The target is an ArsR family transcriptional regulator from Ligilactobacillus.

Target sequence: METINARKYSEQLYGELAKIGKCLSSSRRLELLELLTQCEKTVENLAHETQMSIANTSKHLQVLYGANLVRRRKNGNFVVYSLASKNVATLADSLKTVGEERLAEIKELQADLFQAELTLTKAKALQANKNALFLDVRPQDEYQAGHIQGALNIPIAQLEEHFTVLPNDQVIIVYCRGKMCSYAKVATKLLKKKGYKAYSLDYSYYDWVTDKK

Starting minibinder: WKKEFERFFKESFGTFRNHKELDAIDNARMALFNKIFQAILNAPAGQEEKKEMAKVFFTIRNISPKTYKAFRAQ

In silico complex, binder last:
Amino acid sequence: METINARKYSEQLYGELAKIGKCLSSSRRLELLELLTQCEKTVENLAHETQMSIANTSKHLQVLYGANLVRRRKNGNFVVYSLASKNVATLADSLKTVGEERLAEIKELQADLFQAELTLTKAKALQANKNALFLDVRPQDEYQAGHIQGALNIPIAQLEEHFTVLPNDQVIIVYCRGKMCSYAKVATKLLKKKGYKAYSLDYSYYDWVTDKK
Amino acid sequence: WKKEFERFFKESFGTFRNHKELDAIDNARMALFNKIFQAILNAPAGQEEKKEMAKVFFTIRNISPKTYKAFRAQ
């Protein structure tokens, strides 16, 4: 008959939790997790979007897979990754929130770019009243996985080629992946330079569906 | 391209109507509009042609769901 060792029990559990923390101690793995909050992606997609080699991207994904933070499946000759659960998405979101609150360098970087914000409440009113055209500048796979109802998609990489299809007599609300990404602001600046009434929504689709404050 | 776009549009609306009893009409309508918009972006056409396609698209997209349902209820 073995007695329960309370100290050994706690040490073992915190030892396992520390493995998750080690996975999160890489800027590249944080970026990969953020991309996977948008939709499932192939190793090739992730490598392209992070500007890493396929080999380096795969190594980081294997670290995440070993900690059970991501899942993978075969799709033909491609390996497709996704987040293991909604709790992993919440963890990634909470880490960003803490960083935005506690790290002065993040505040400084964002202050230069995000000086005025359209609130989620106002944006939802604009969407419900059909008083603006919502433009999603994420890649098509992210748009297809979920988007603001009524939004149209022109990925940022294709915007300069295709912006003339947009109506110039409407307010255009541009969104992407929120404040960790500059693409909504870049797209808004381009459209304003071309004479459009464009404003950025500095929230992600995840923020939209969770009604983040 | 214009005639083909108009034929695609009419056929898509007709097929859409035939499926109205499957799910909510609004979901099927939104999926059709998304398909049409992507087809405009990907069309092998010049910038001015795509601009004209887009004008037609936005005109039709702005038709009231109530008016659309009444018009296509046959």

All structures and binding outcomes here are computed predictions, not measurements.

## Mutant 1

If the binder changes F to V at position 37 and F to I at position 58, does binding suffer? Yes, it is predicted to. In the starting design, F37 in helix 2 rests on target L152, I154 and V165, and F58 in helix 3 on target L133, L152 and P167. The mutant cannot be placed reliably, but smaller side chains probably cover this hydrophobic patch less well. The start remains the baseline.

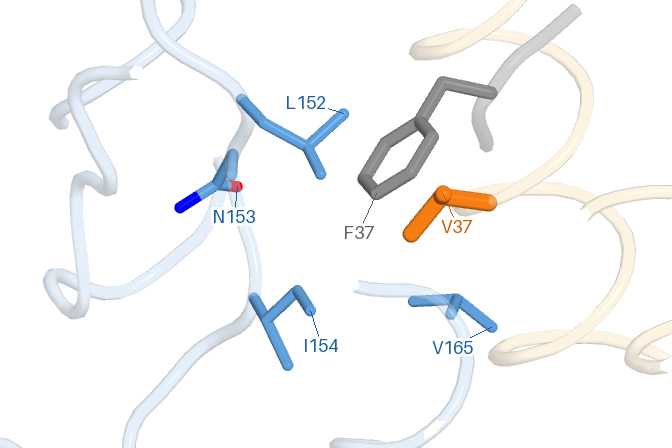
F to V at position 37, old side chain gray and new orange, with target L152, N153, I154 and V165 blue. Each close-up shows one of several predicted models, with close polar atoms joined by dashes; the text goes by what most predictions agree on, which may be fewer bonds.

## Mutant 2

Does A to G at position 54 improve binding, or is it a liability? It improves predicted binding. Alanine presses on target V165, which glycine only grazes, while binder L41 gains packing on target I154 and binder K50 a hydrogen bond to target H162. Losing the methyl group may let helix 3 settle better. This becomes the baseline.

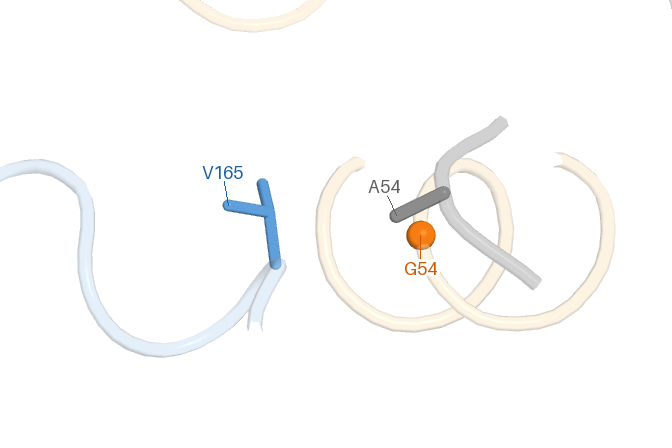
A to G at position 54, beside target V165.

## Mutant 3

What does R to W at position 61 do? It weakens modelled binding. This helix 3 arginine lies against target L152 and hydrogen-bonds to the backbone of G150. Tryptophan touches both, plus target L133, but loses the bond, and the extra packing apparently does not compensate. The baseline stays.

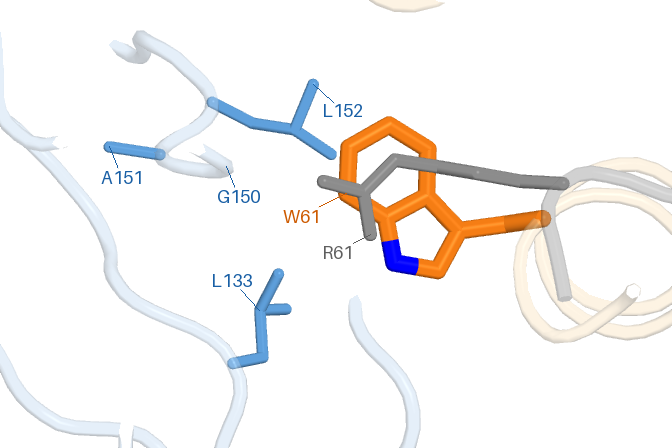
R to W at position 61, with target L133, G150 and L152.

## Mutant 4

Is it favourable to combine R to K at position 7, N to G at 34, Q to S at 47 and S to A at 64? The prediction is strongly unfavourable. In the baseline, N34 hydrogen-bonds to target Y143, Q47 brushes target E161 and T164, and R7 and S64 make no lasting contact. With no dependable model of this complex, the cause remains unclear. None of the changes is kept.

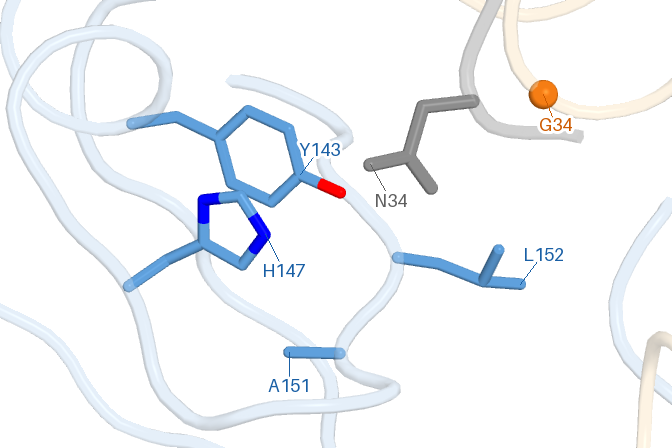
N to G at position 34, with target Y143, H147 and L152.

## Mutant 5

Does binding survive N to G at position 34, Q to S at 38, N to S at 42 and Q to M at 47? Yes, predicted binding is about the same. Binder positions 34 and 38 lose hydrogen bonds to target Y143 and the N153 backbone, while 42 has no steady contact either way. New contacts may offset this: binder M47 lies against target F163, and its backbone hydrogen-bonds to target T164. The baseline is unchanged.

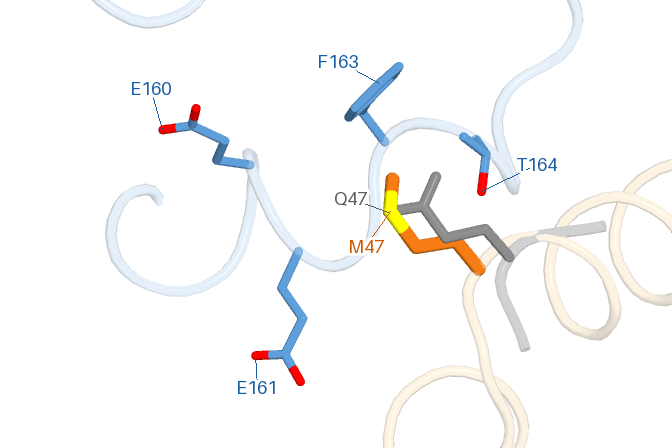
Q to M at position 47, with target E161, F163 and T164.

## Mutant 6

If we change G to E at position 54, does binding suffer? Yes, severely in the prediction, so glycine stays. The mutant's placement is uncertain, but glutamate would put bulk and charge beside the target's hydrophobic V165, probably with little room or water to accommodate them.

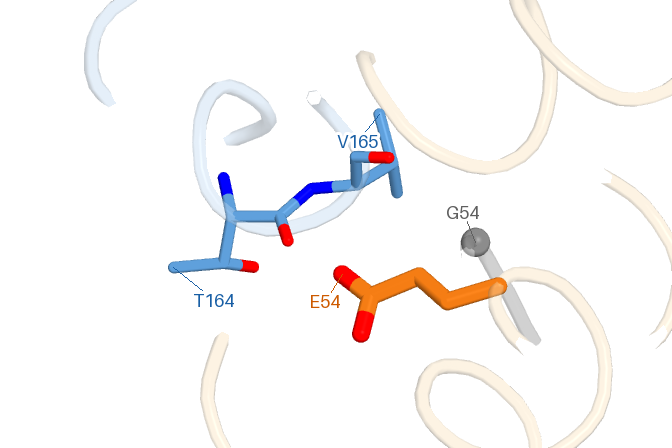
G to E at position 54, laid onto the baseline pose near target T164 and V165.

## Mutant 7

Does pairing K to N at position 51 with R to H at 61 help, or is it a liability? It is a large predicted liability, and is dropped. Baseline K51 only skims target T164, whereas R61 bonds to the target's G150 backbone. Histidine may be too short to do that, though without a reliable pose neither change can be singled out.

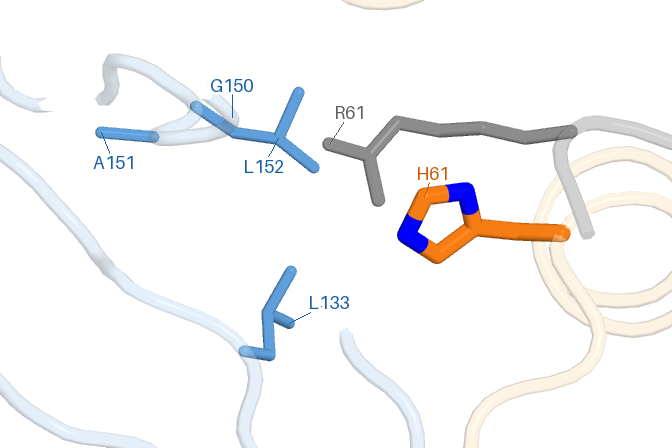
R to H at position 61, with target L133, G150 and L152.

## Mutant 8

What do K to D at position 51 and R to M at 61 do? They weaken predicted binding and leave the pose unresolved. Methionine's side chain cannot donate arginine's hydrogen bond to target G150, and aspartate reverses the charge beside target T164. Either could matter, and the baseline stands.

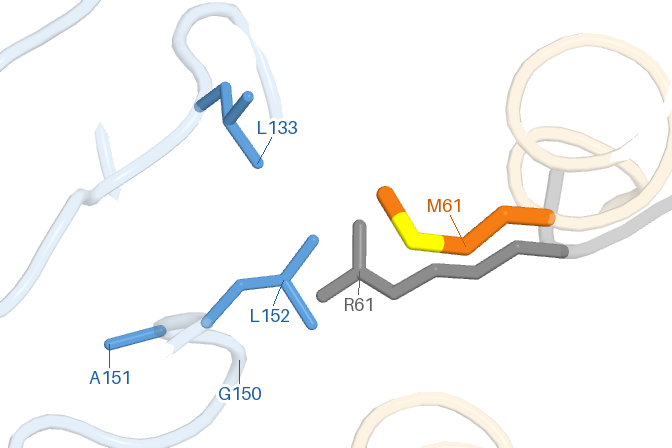
R to M at position 61, with target L133, G150 and L152.

## Mutant 9

Is F to A at position 16 with N to G at 34 favourable or unfavourable? Strongly favourable in the prediction, and both enter the baseline. Binder position 16, in a loop, has no steady target contact before or after. G34 gives up the hydrogen bond to target Y143, merely grazing it and L152. Binder N27, K50 and K51 now pack against target Q149, H162 and T164 respectively, though K50 loses its hydrogen bond.

These contacts do not readily explain so large a gain. Nor can glycine alone take the credit, since it also appears in mutants 4 and 5, with very different outcomes.

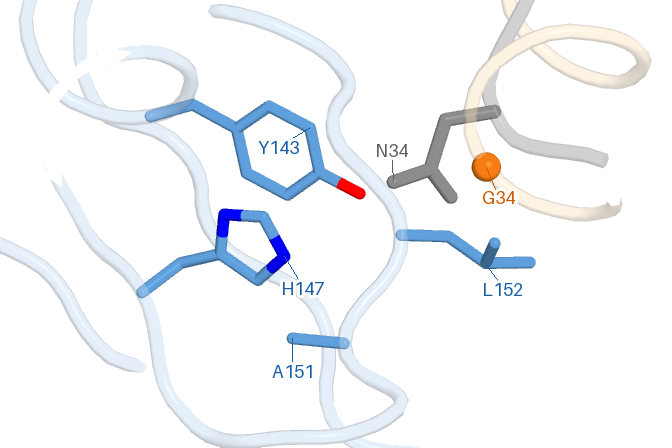
N to G at position 34, near target Y143, A151 and L152.

## Mutant 10

Does binding survive G to F at position 54 and F to Y at 58 intact? No, it is predicted to weaken. Binder F54 leans on target V165, while binder Y58 keeps target L152 and P167, loses L133 and bonds to the V165 backbone. Binder L41, Q47 and K50 each lose a contact, suggesting that the added bulk displaces neighbours. Neither change is kept.

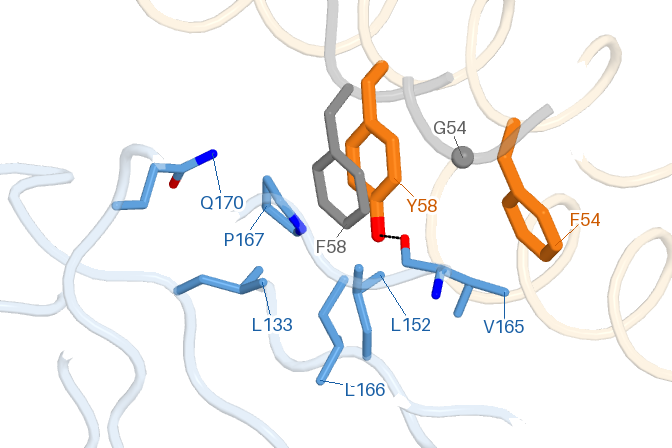
G to F at position 54 and F to Y at 58, with target L133, L152, V165 and P167.

## Mutant 11

If we change D to E at position 26, F to I at 33, K to H at 51 and F to Y at 57, does binding suffer? Yes, predicted binding falls sharply, with no trustworthy pose. Baseline D26 forms a salt bridge with target K130, K51 rests on target T164, and F57 packs against target L152, which binder F33 brushes. A shifted salt bridge or buried hydroxyl could be costly, but the effects cannot be separated. The baseline holds.

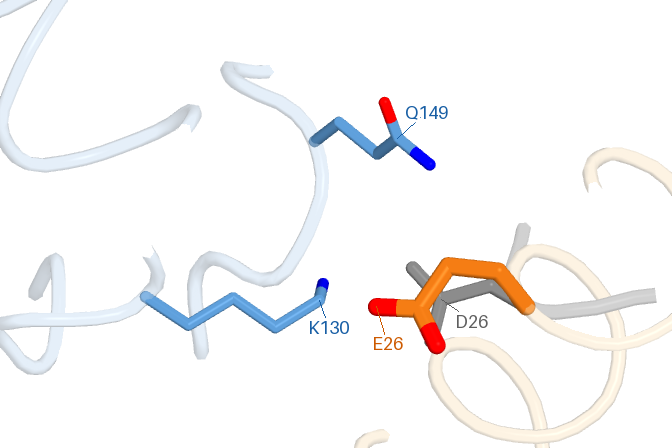
D to E at position 26, laid onto the baseline pose near target K130 and Q149.

## Mutant 12

Does L to N at position 41 improve binding, or is it a liability? It is a severe predicted liability, so leucine stays. From helix 2, it nestles against target I154, H162 and V165. The mutant's arrangement is uncertain, but a polar amide probably suits this largely hydrophobic spot poorly.

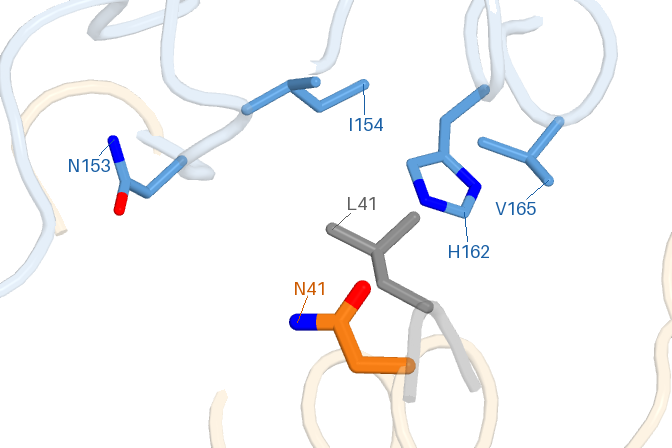
L to N at position 41, laid onto the baseline pose near target I154, H162 and V165.

## Mutant 13

What do D to H at position 26, L to V at 41, Q to K at 47 and R to E at 61 do? They greatly weaken modelled binding and are set aside. No reliable pose emerges. The changes shorten the binder's leucine, remove the partner of target K130, and endanger hydrogen bonds to the target backbone at E161 and G150, so several losses may add up.

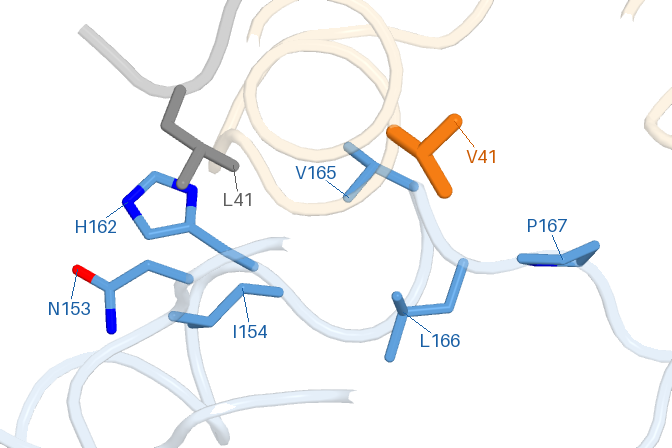
L to V at position 41, laid onto the baseline pose near target I154, H162 and V165.

## Mutant 14

Is it favourable to combine K to H at position 50, K to T at 51, R to F at 61 and P to W at 65? It is predicted to be favourable, and all four helix 3 changes join the baseline. Binder H50 touches target H162 more lightly than lysine does, while binder T51 adds a hydrogen bond to target T164. F61 trades the bond to target G150 for packing on target L133 and L152. W65 extends proline's contact with target K130 to A132 and L133.

Broader aromatic coverage may repay the lost bond. Yet tryptophan alone at 61 lowers predicted binding, so the credit belongs to the set.

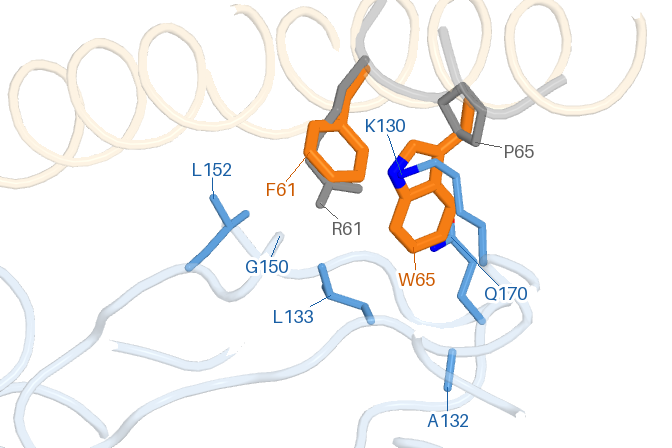
R to F at position 61 and P to W at 65, with target K130, A132, L133 and L152.

## Mutant 15

Does binding survive F to I at position 58 and W to E at 65 intact? No, the prediction is much weaker, and both rings stay. Baseline F58 covers target L133, L152, L166 and P167, and W65 covers target K130, A132 and L133. The mutant has no dependable pose, but lost hydrophobic coverage plausibly outweighs any attraction between glutamate and target K130.

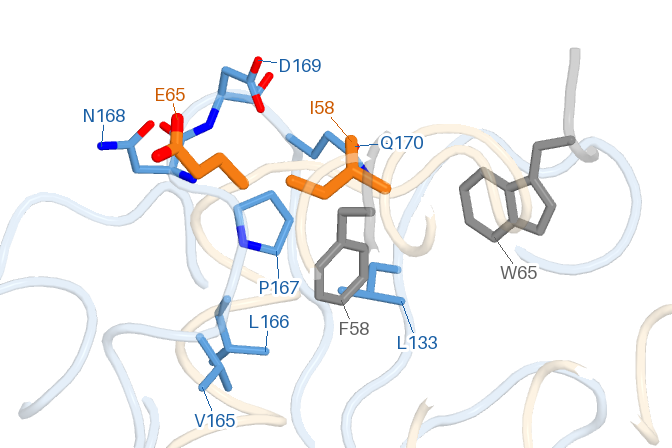
F to I at position 58 and W to E at 65, laid onto the baseline pose near target L133, L166 and P167.

## Mutant 16

If we change D to H at position 26 alone, does binding suffer? Yes, it is expected to. The salt bridge to target K130 disappears, and histidine only grazes target Q149. Binder N27, M30 and T51 also lose packing, suggesting that the charge pair helps seat the binder. Aspartate stays.

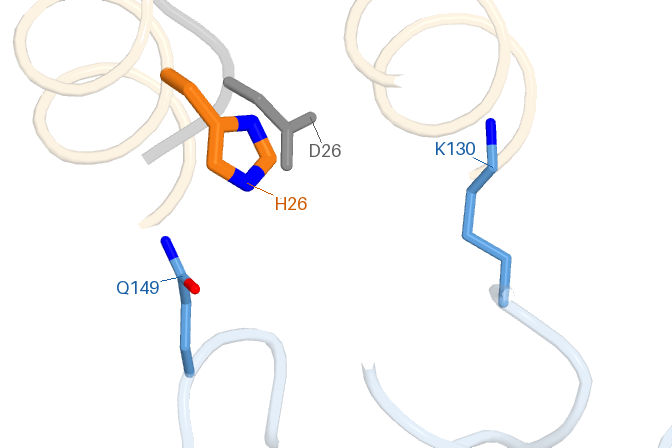
D to H at position 26, with target K130 and Q149.

## The resulting design

Mutant 14 ranks best overall, with predicted binding far better than the start. It carries A16, G34, H50, T51, G54, F61 and W65.

Its sequence: WKKEFERFFKESFGTARNHKELDAIDNARMALFGKIFQAILNAPAGQEEHTEMGKVFFTIFNISWKTYKAFRAQ

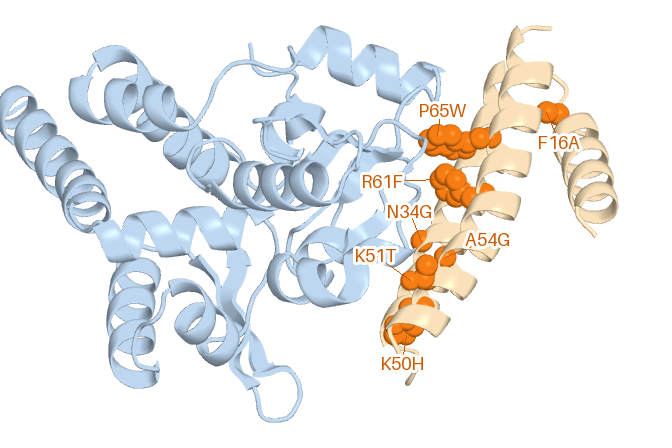
The final complex, target pale blue and binder pale orange, with side chains that differ from the start as orange spheres.

What does this target want from a binder? The predictions favour hydrophobic coverage of target L133, L152, I154, V165 and P167, supplied by binder L41 and the aromatic F37, F57 and F58, and extended by F61 and W65 in the company of H50 and T51. Around that core, they favour aspartate at binder position 26 opposite target K130, with polar N27, Q47 and T51 providing hydrogen bonds. Glycine fares best at position 54.

They disfavour bulk or charge at 54, a polar residue at 41, loss of the salt bridge at 26, and tryptophan alone at 61. Combinations that replace the rings at 37, 58 or 65 with smaller side chains also lower predicted binding.